The starting design is a helical minibinder of 85 residues that rests its second and third helices against a thioredoxin from Streptomyces.

Target sequence: MSLIAFLSPNCAPCRTKLPELVAYATAEPGGPDRMLAVVVGEPEECERFVRELSPVARVVVEPKGGPVCAALRVDAFPATLRVHADRDRTVVIGHVVDLAREASRR

Starting design: MSSSALLRAYRRAMARMARFLSRHSSAATIIMIRLMRAQARRMRRAEREERRRRRRRRRSSRKLERLFSAFMIAMEFFVDLIISA

In silico complex, binder last:
Amino acid sequence: MSLIAFLSPNCAPCRTKLPELVAYATAEPGGPDRMLAVVVGEPEECERFVRELSPVARVVVEPKGGPVCAALRVDAFPATLRVHADRDRTVVIGHVVDLAREASRR
Amino acid sequence: MSSSALLRAYRRAMARMARFLSRHSSAATIIMIRLMRAQARRMRRAEREERRRRRRRRRSSRKLERLFSAFMIAMEFFVDLIISA
């Protein structure tokens, strides 16, 4: 089971969410491969987010309206999606609002 | 890397992902297919922009490199998700 987080440096709630995501990802027993962090903005604006997330997640930087946001239908930030695959399908379960509760489900 | 070499690498990666998707006959590939389509649109736009820049001054493949790198990271995440299911 994995998480996809969408963050924008230009978004005040995202700046608040960043340390929570880093703490969650640091504690993940499966390591950085269990989180994809999609940081949305111009590359220069994203430098802090990339620096802090890179040790604990796979990190993508893309512009507003980019391919990953389009594919997952994300247009508001922050967003955190719980994703898993079973034998026959990949299922996006939905938005995760409470990372502490999500950590206890592991 | 030159723009031509980068685009060839990108097309090879797209073909590899298409072959992966043909081997996994589940609905699990819908997100990957949407990502490939969105990436293709963005690459075409970036290629047109690069051609316009070449008319005025030296060209740069930095934007194309960033788009390709981001695409590969995201696709590999979904590949790994499917394989470890």

Along helix 2, the binder's I31, L35 and A38 cover a nonpolar patch formed by target P67, V68, A71 and L72, while binder R34 and R42 hydrogen-bond to the target backbone. On helix 3, F77 nestles among target S2, I4, M35, L36 and R58, I73 lies against target V60, and D80 forms a salt bridge with target R58. All structures and outcomes here are computed predictions, untested by experiment. Each trial mutates the parent, the best binder so far.

## Trial 1: R66→Q and A85→N

The binder bearing R66→Q and A85→N is predicted to bind less well than the parent. N85 adds a hydrogen bond to the backbone of target A85, and binder R62 gains a salt bridge with target E44. The shorter Q66, however, only grazes target P43, a loss of packing that may outweigh those gains.

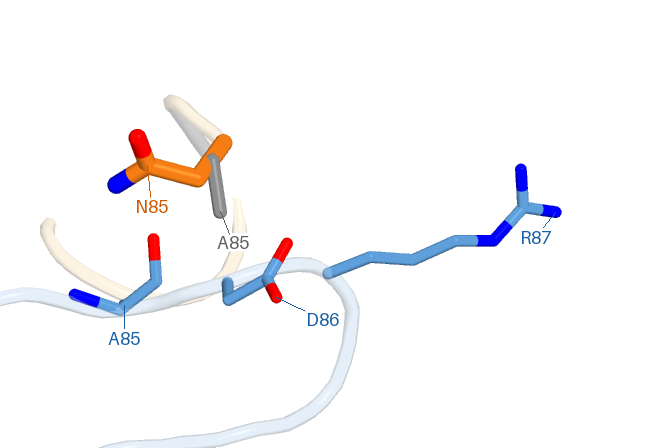
A85→N beside target A85, D86 and R87, with the old side chain gray, the new one orange and the target's residues blue. Each close-up shows one of several predicted models, with close polar atoms joined by dashes; the description keeps to bonds found in a majority of the models.

## Trial 2: S60→A and L81→I

With S60→A and L81→I, modelled binding drops sharply. Position 60 makes no lasting contact in either form, while residue 81 keeps target V83 and exchanges target H84 for A85. So small a rearrangement does not explain the loss.

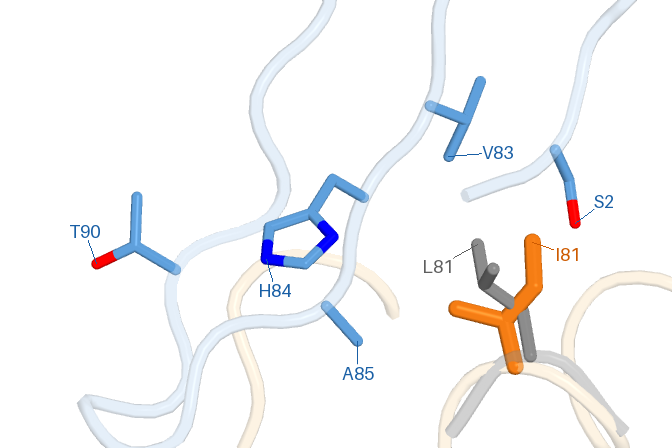
L81→I with target V83, H84 and A85.

## Trial 3: A38→G and E76→N

If A38→G and E76→N are introduced, the target is expected to find the binder a looser partner. N76 preserves the backbone hydrogen bond to target R58, but G38 gives up target P67. Binder R42 also loses its bond to target K64, and F78 its contact with target L72. Glycine plausibly costs both packing and helix stability.

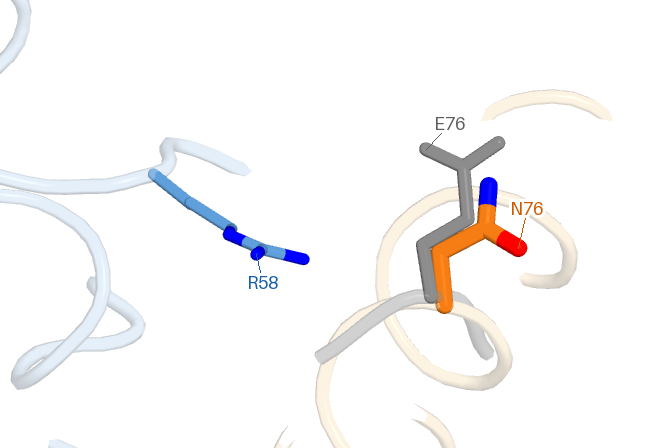
E76→N beside target R58.

## Trial 4: A28→H and E76→W

When A28→H and E76→W enter the binder, predicted affinity falls steeply. In the parent, A28 touches target R89 and E76 makes a backbone hydrogen bond to target R58. The variant cannot be placed reliably, so the role of either larger ring is unknown.

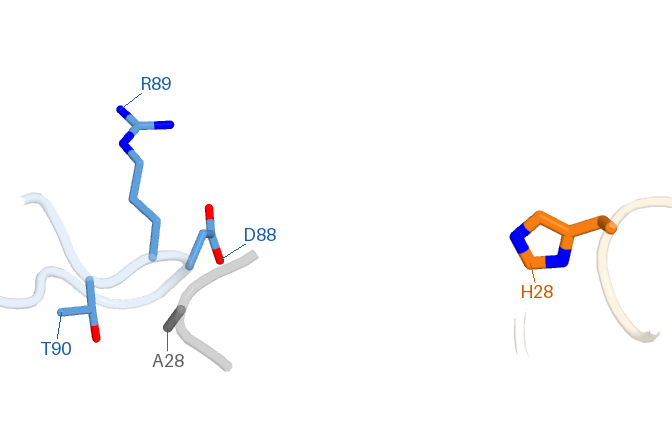
A28→H laid onto the parent's pose, near target D88, R89 and T90.

## Trial 5: R34→Y and I82→G

The R34→Y and I82→G variant is computed to be a much weaker binder than the parent. Tyrosine still contacts target A71 but loses arginine's hydrogen bond to its backbone, and G82 gives up a glancing contact with target A85. Binder R42 loses its backbone bond too, suggesting that helix 2 is less well anchored.

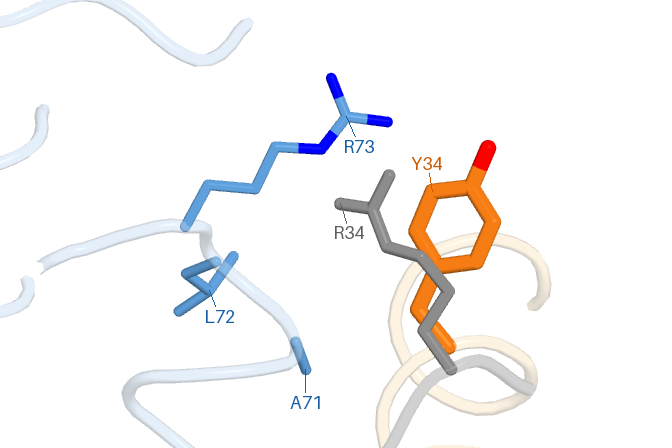
R34→Y with target A71, L72 and R73.

## Trial 6: S26→K and F77→L

In the presence of S26→K and F77→L, predicted binding is greatly diminished, and no dependable complex emerges. The parent's S26 only skims target D88 and R89, whereas F77 is extensively packed, so losing the aromatic ring is the likelier cause.

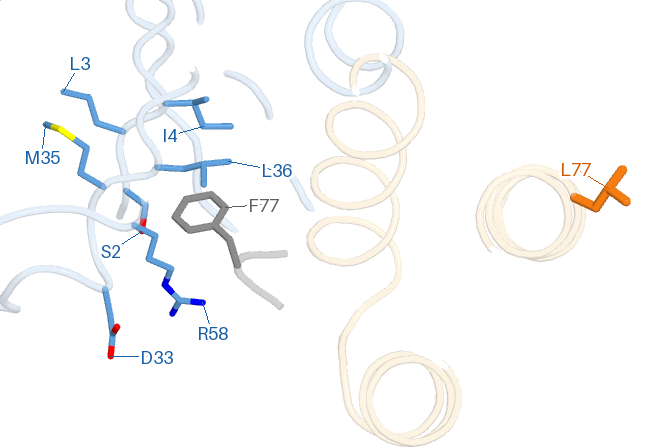
F77→L overlaid on the parent's pose, among target S2, I4, M35, L36 and R58.

## Trial 7: A28→Y and A38→L

The binder carrying A28→Y and A38→L is predicted to hold the target far less well. The alanines touch target R89 and P67, respectively. Their bulkier replacements have no trustworthy placement, and the effects cannot be separated.

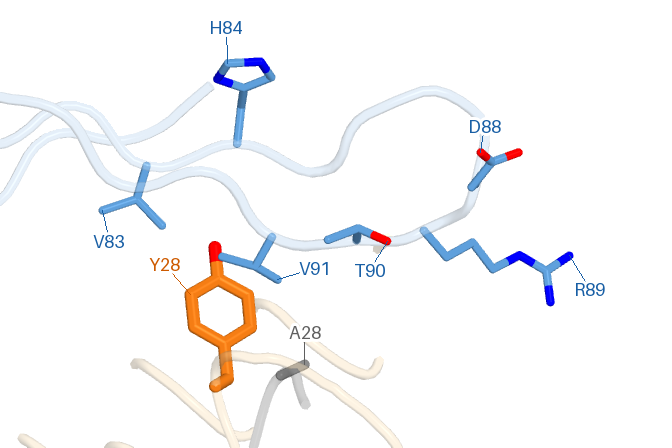
A28→Y with target R89, T90 and V91.

## Trial 8: A28→V and A85→L

With A28→V and A85→L, computed binding drops markedly. Both enlarge alanines, which meet target R89 and A85, and the new contacts are unresolved. Valine's branching near the backbone suits helices poorly, but either mutation could be responsible.

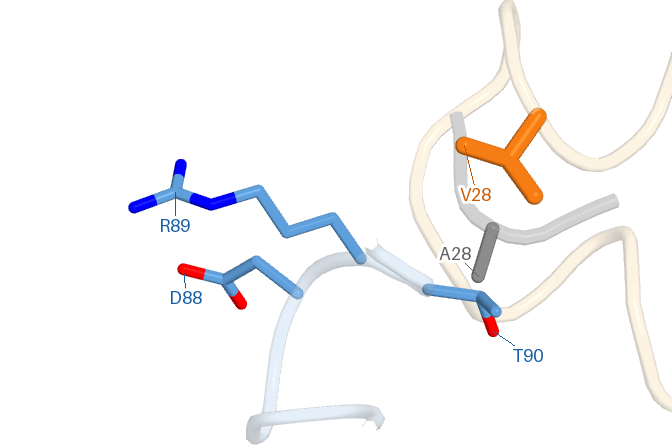
A28→V superimposed on the parent's pose, near target D88, R89 and T90.

## Trial 9: A38→F and L81→M

Engineering in A38→F and L81→M is expected to make the binder a looser partner. F38 spreads beyond target P67 to G66 and A70, while M81 keeps target V83 and trades target H84 for A85. Binder R42 loses its hold on target K64 and P67, so the ring may gain surface at its neighbour's expense.

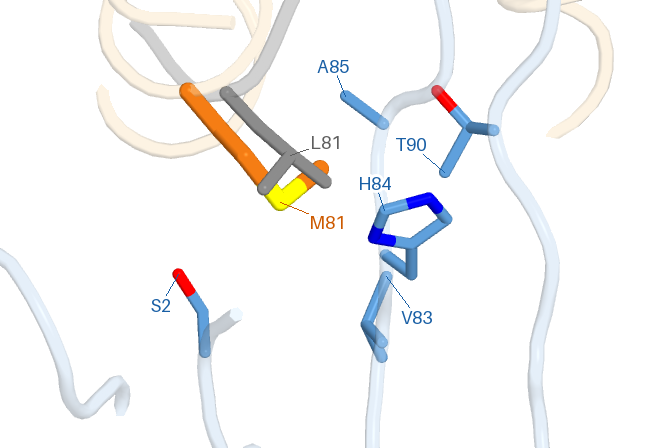
L81→M with target V83, H84 and A85.

## Trial 10: A28→Q and A70→L

When A28→Q and A70→L are introduced, predicted affinity falls greatly and the binding mode becomes uncertain. In the parent, A28 meets target R89 and A70 brushes target V60 and V61. Leucine may need more room than that strand allows, although glutamine could also contribute.

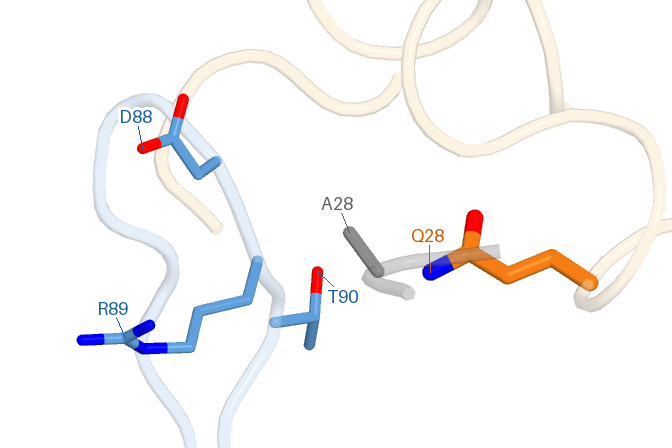
A28→Q laid onto the parent's pose, beside target D88, R89 and T90.

## Trial 11: A27→Y and A70→Y

The A27→Y and A70→Y variant is modelled as a far weaker binder. Y27 reaches target V91 from a previously unengaged position, Y70 presses more fully on target V60 and V61, and binder Q39 picks up target P67. These gains leave the decline unexplained: more contact need not mean a better interface.

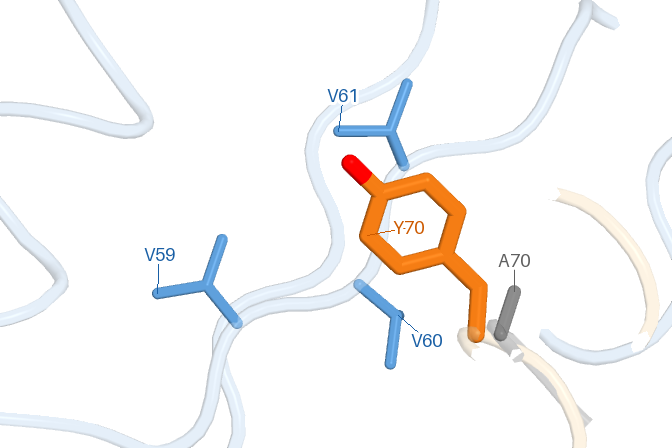
A70→Y with target V59, V60 and V61.

## Trial 12: A28→L and R59→E

In the presence of A28→L and R59→E, predicted binding is enhanced, and both mutations pass into the new parent. Residue 28 shifts from target R89 to the nonpolar V91, a plausible match for leucine, although the binder's tail loses contact with target H84 and A85. Position 59 stays off the interface, but its charge reversal could act indirectly.

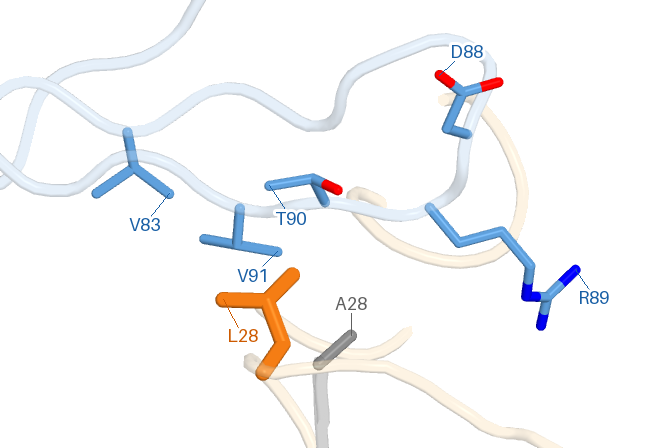
A28→L with target R89, T90 and V91.

## Trial 13: R66→D and A70→E

The binder bearing R66→D and A70→E is predicted to bind far less well, with no reliable placement. Aspartate may be too short to replace arginine against target P43, and glutamate would put a charge beside the nonpolar target V60 and V61.

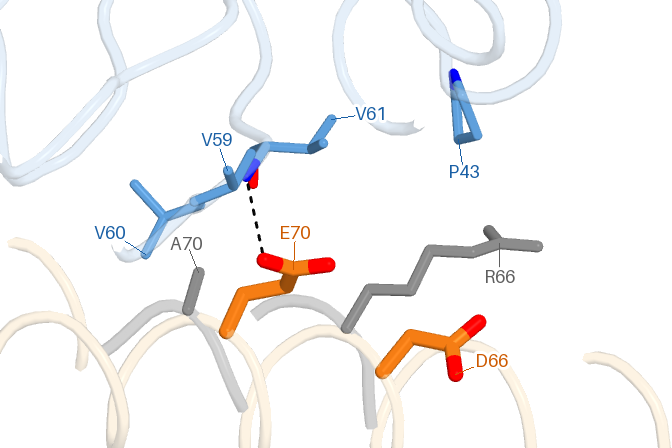
R66→D and A70→E with target P43, V59, V60 and V61.

## Trial 14: A38→L and Q39→T

With A38→L and Q39→T, modelled binding rises, and this variant becomes the parent. Where alanine meets only target P67, L38 also covers target A70 and A71, while T39 largely withdraws from target P67. Binder L67 and I73 gain target P67 and V59, respectively, as I31 loses target I93. Leucine seems to fit this nonpolar surface, which hints that A28→Y drives the loss in trial 7.

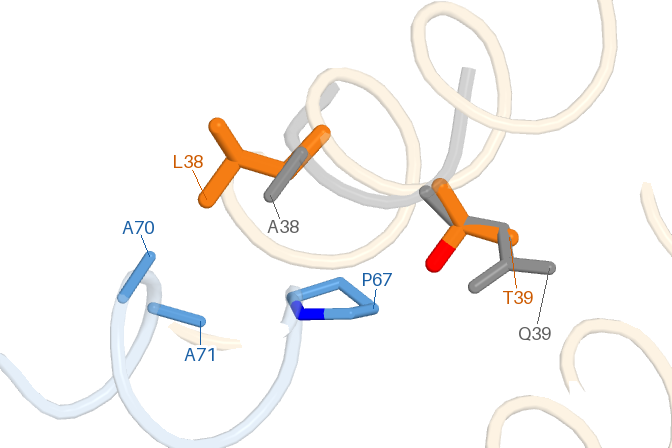
A38→L and Q39→T with target P67, A70 and A71.

## Trial 15: F77→K and A85→D

If F77→K and A85→D are built in, the binder is expected to be a much looser partner. No convincing complex results. Lysine would bring a charge into the largely hydrophobic site around target I4, M35 and L36, probably a greater cost than altering the tail's contact with target A85.

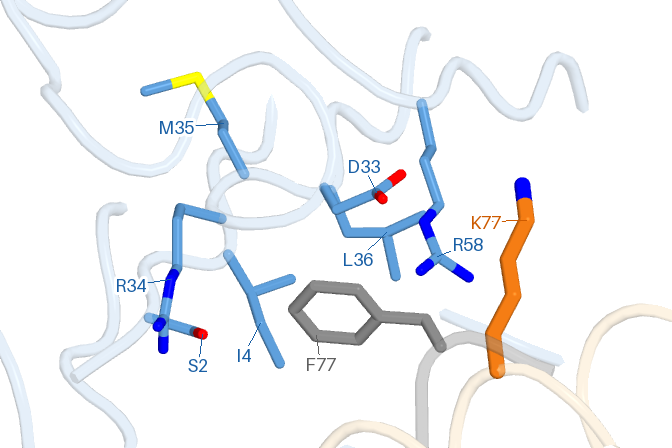
F77→K overlaid on the parent's pose, among target I4, M35, L36 and R58.

## Trial 16: L81→I and A85→N

When L81→I and A85→N are introduced, predicted affinity roughly holds, and the parent is retained. I81 keeps target V83 and adds target S2, while N85 loosens its contact with target A85. Isoleucine is thus tolerated here, so the loss in trial 2 may reflect S60→A or the different parent.

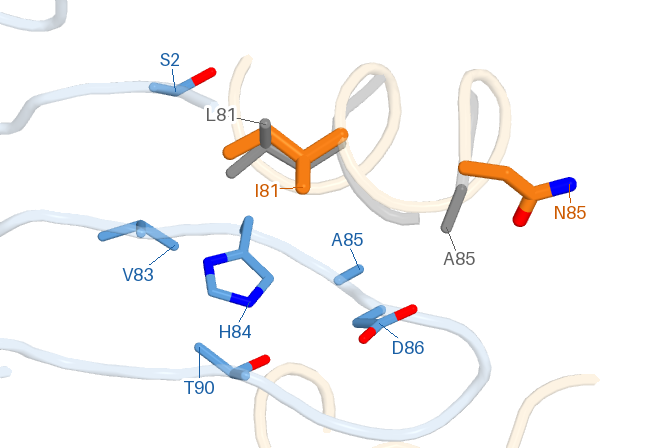
L81→I and A85→N with target S2, V83 and A85.

## Trial 17: I31→L and A70→H

The I31→L and A70→H variant is computed to be a much weaker binder, of uncertain orientation. The parent's I31 rests on target L72, and its A70 lightly meets target V60, V61 and V68. Crowding by histidine would fit the other results at position 70, though reshaping residue 31 may matter too.

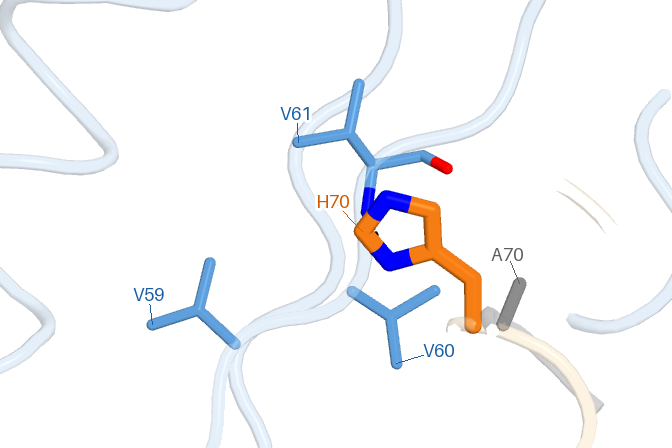
A70→H with target V59, V60 and V61.

## Trial 18: S26→R and F78→I

In the presence of S26→R and F78→I, predicted binding is severely diminished, leaving the new contacts undefined. The parent's S26 only grazes target R89 and T90, while F78 lies against target I4. Lost aromatic packing and repulsion from target R89 are both possible causes.

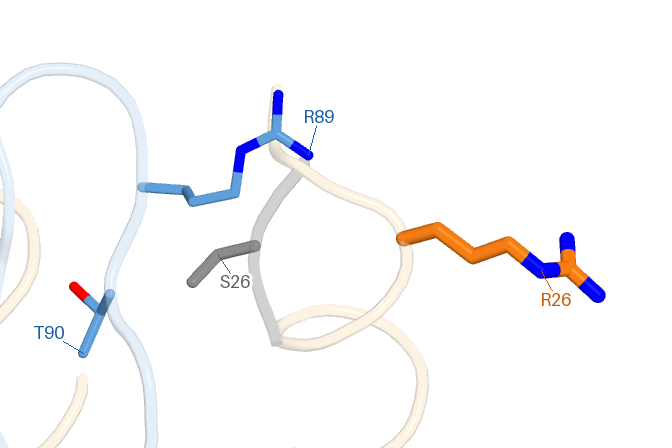
S26→R superimposed on the parent's pose, near target R89 and T90.

## Trial 19: I73→Y and A85→W

The binder carrying I73→Y and A85→W is predicted to hold the target far less well. Large rings replace side chains that meet target V59 and V60, and target A85, respectively. They may not fit, but no credible bound structure is available to show this.

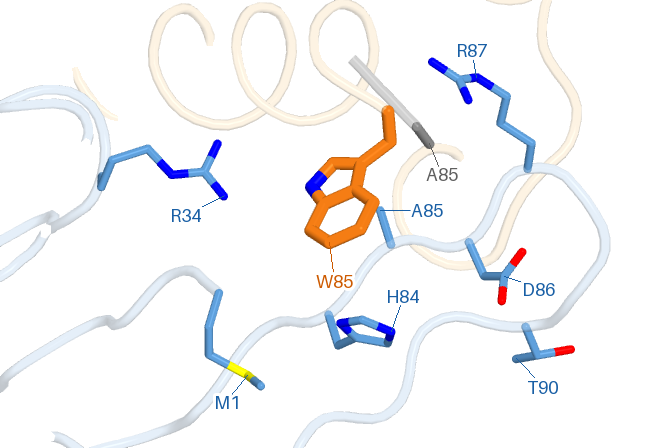
A85→W with target H84, A85 and D86.

## The final design

The best design comes from trial 14 and carries A28→L, A38→L, Q39→T and R59→E. It has a confidently modelled interface and is predicted to bind far better than the starting design.

Final sequence: MSSSALLRAYRRAMARMARFLSRHSSALTIIMIRLMRLTARRMRRAEREERRRRRRRRESSRKLERLFSAFMIAMEFFVDLIISA

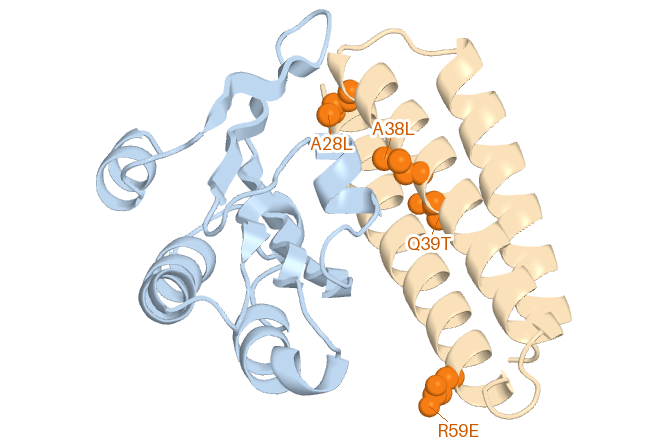
The final complex, with the target pale blue, the binder pale orange and side chains that differ from the start as orange spheres.

## What this target wants from a binder

Because the mutations come in pairs, preferences at single positions remain inferences. The predictions favor an aliphatic face on helix 2, with L28 near target T90 and V91, and I31, L35 and L38 over the target helix from P67 to L72. Binder R34 and R42 flank this patch, bonding to the backbone of target A71 and G65. On helix 3, they favor aromatic F77 and F78 around target I4, aliphatic residues at 73 and 81, R66 against target P43, and an acidic D80 opposite target R58.

Bulk alone is not rewarded. Leucine is the only replacement at binder positions 28 and 38 found in an improved design, and every variant enlarging binder A70 is predicted to bind far worse. The predictions therefore favor keeping that position small, retaining both phenylalanines, and avoiding glycine in the contacting helices or new charges against the target's nonpolar surface.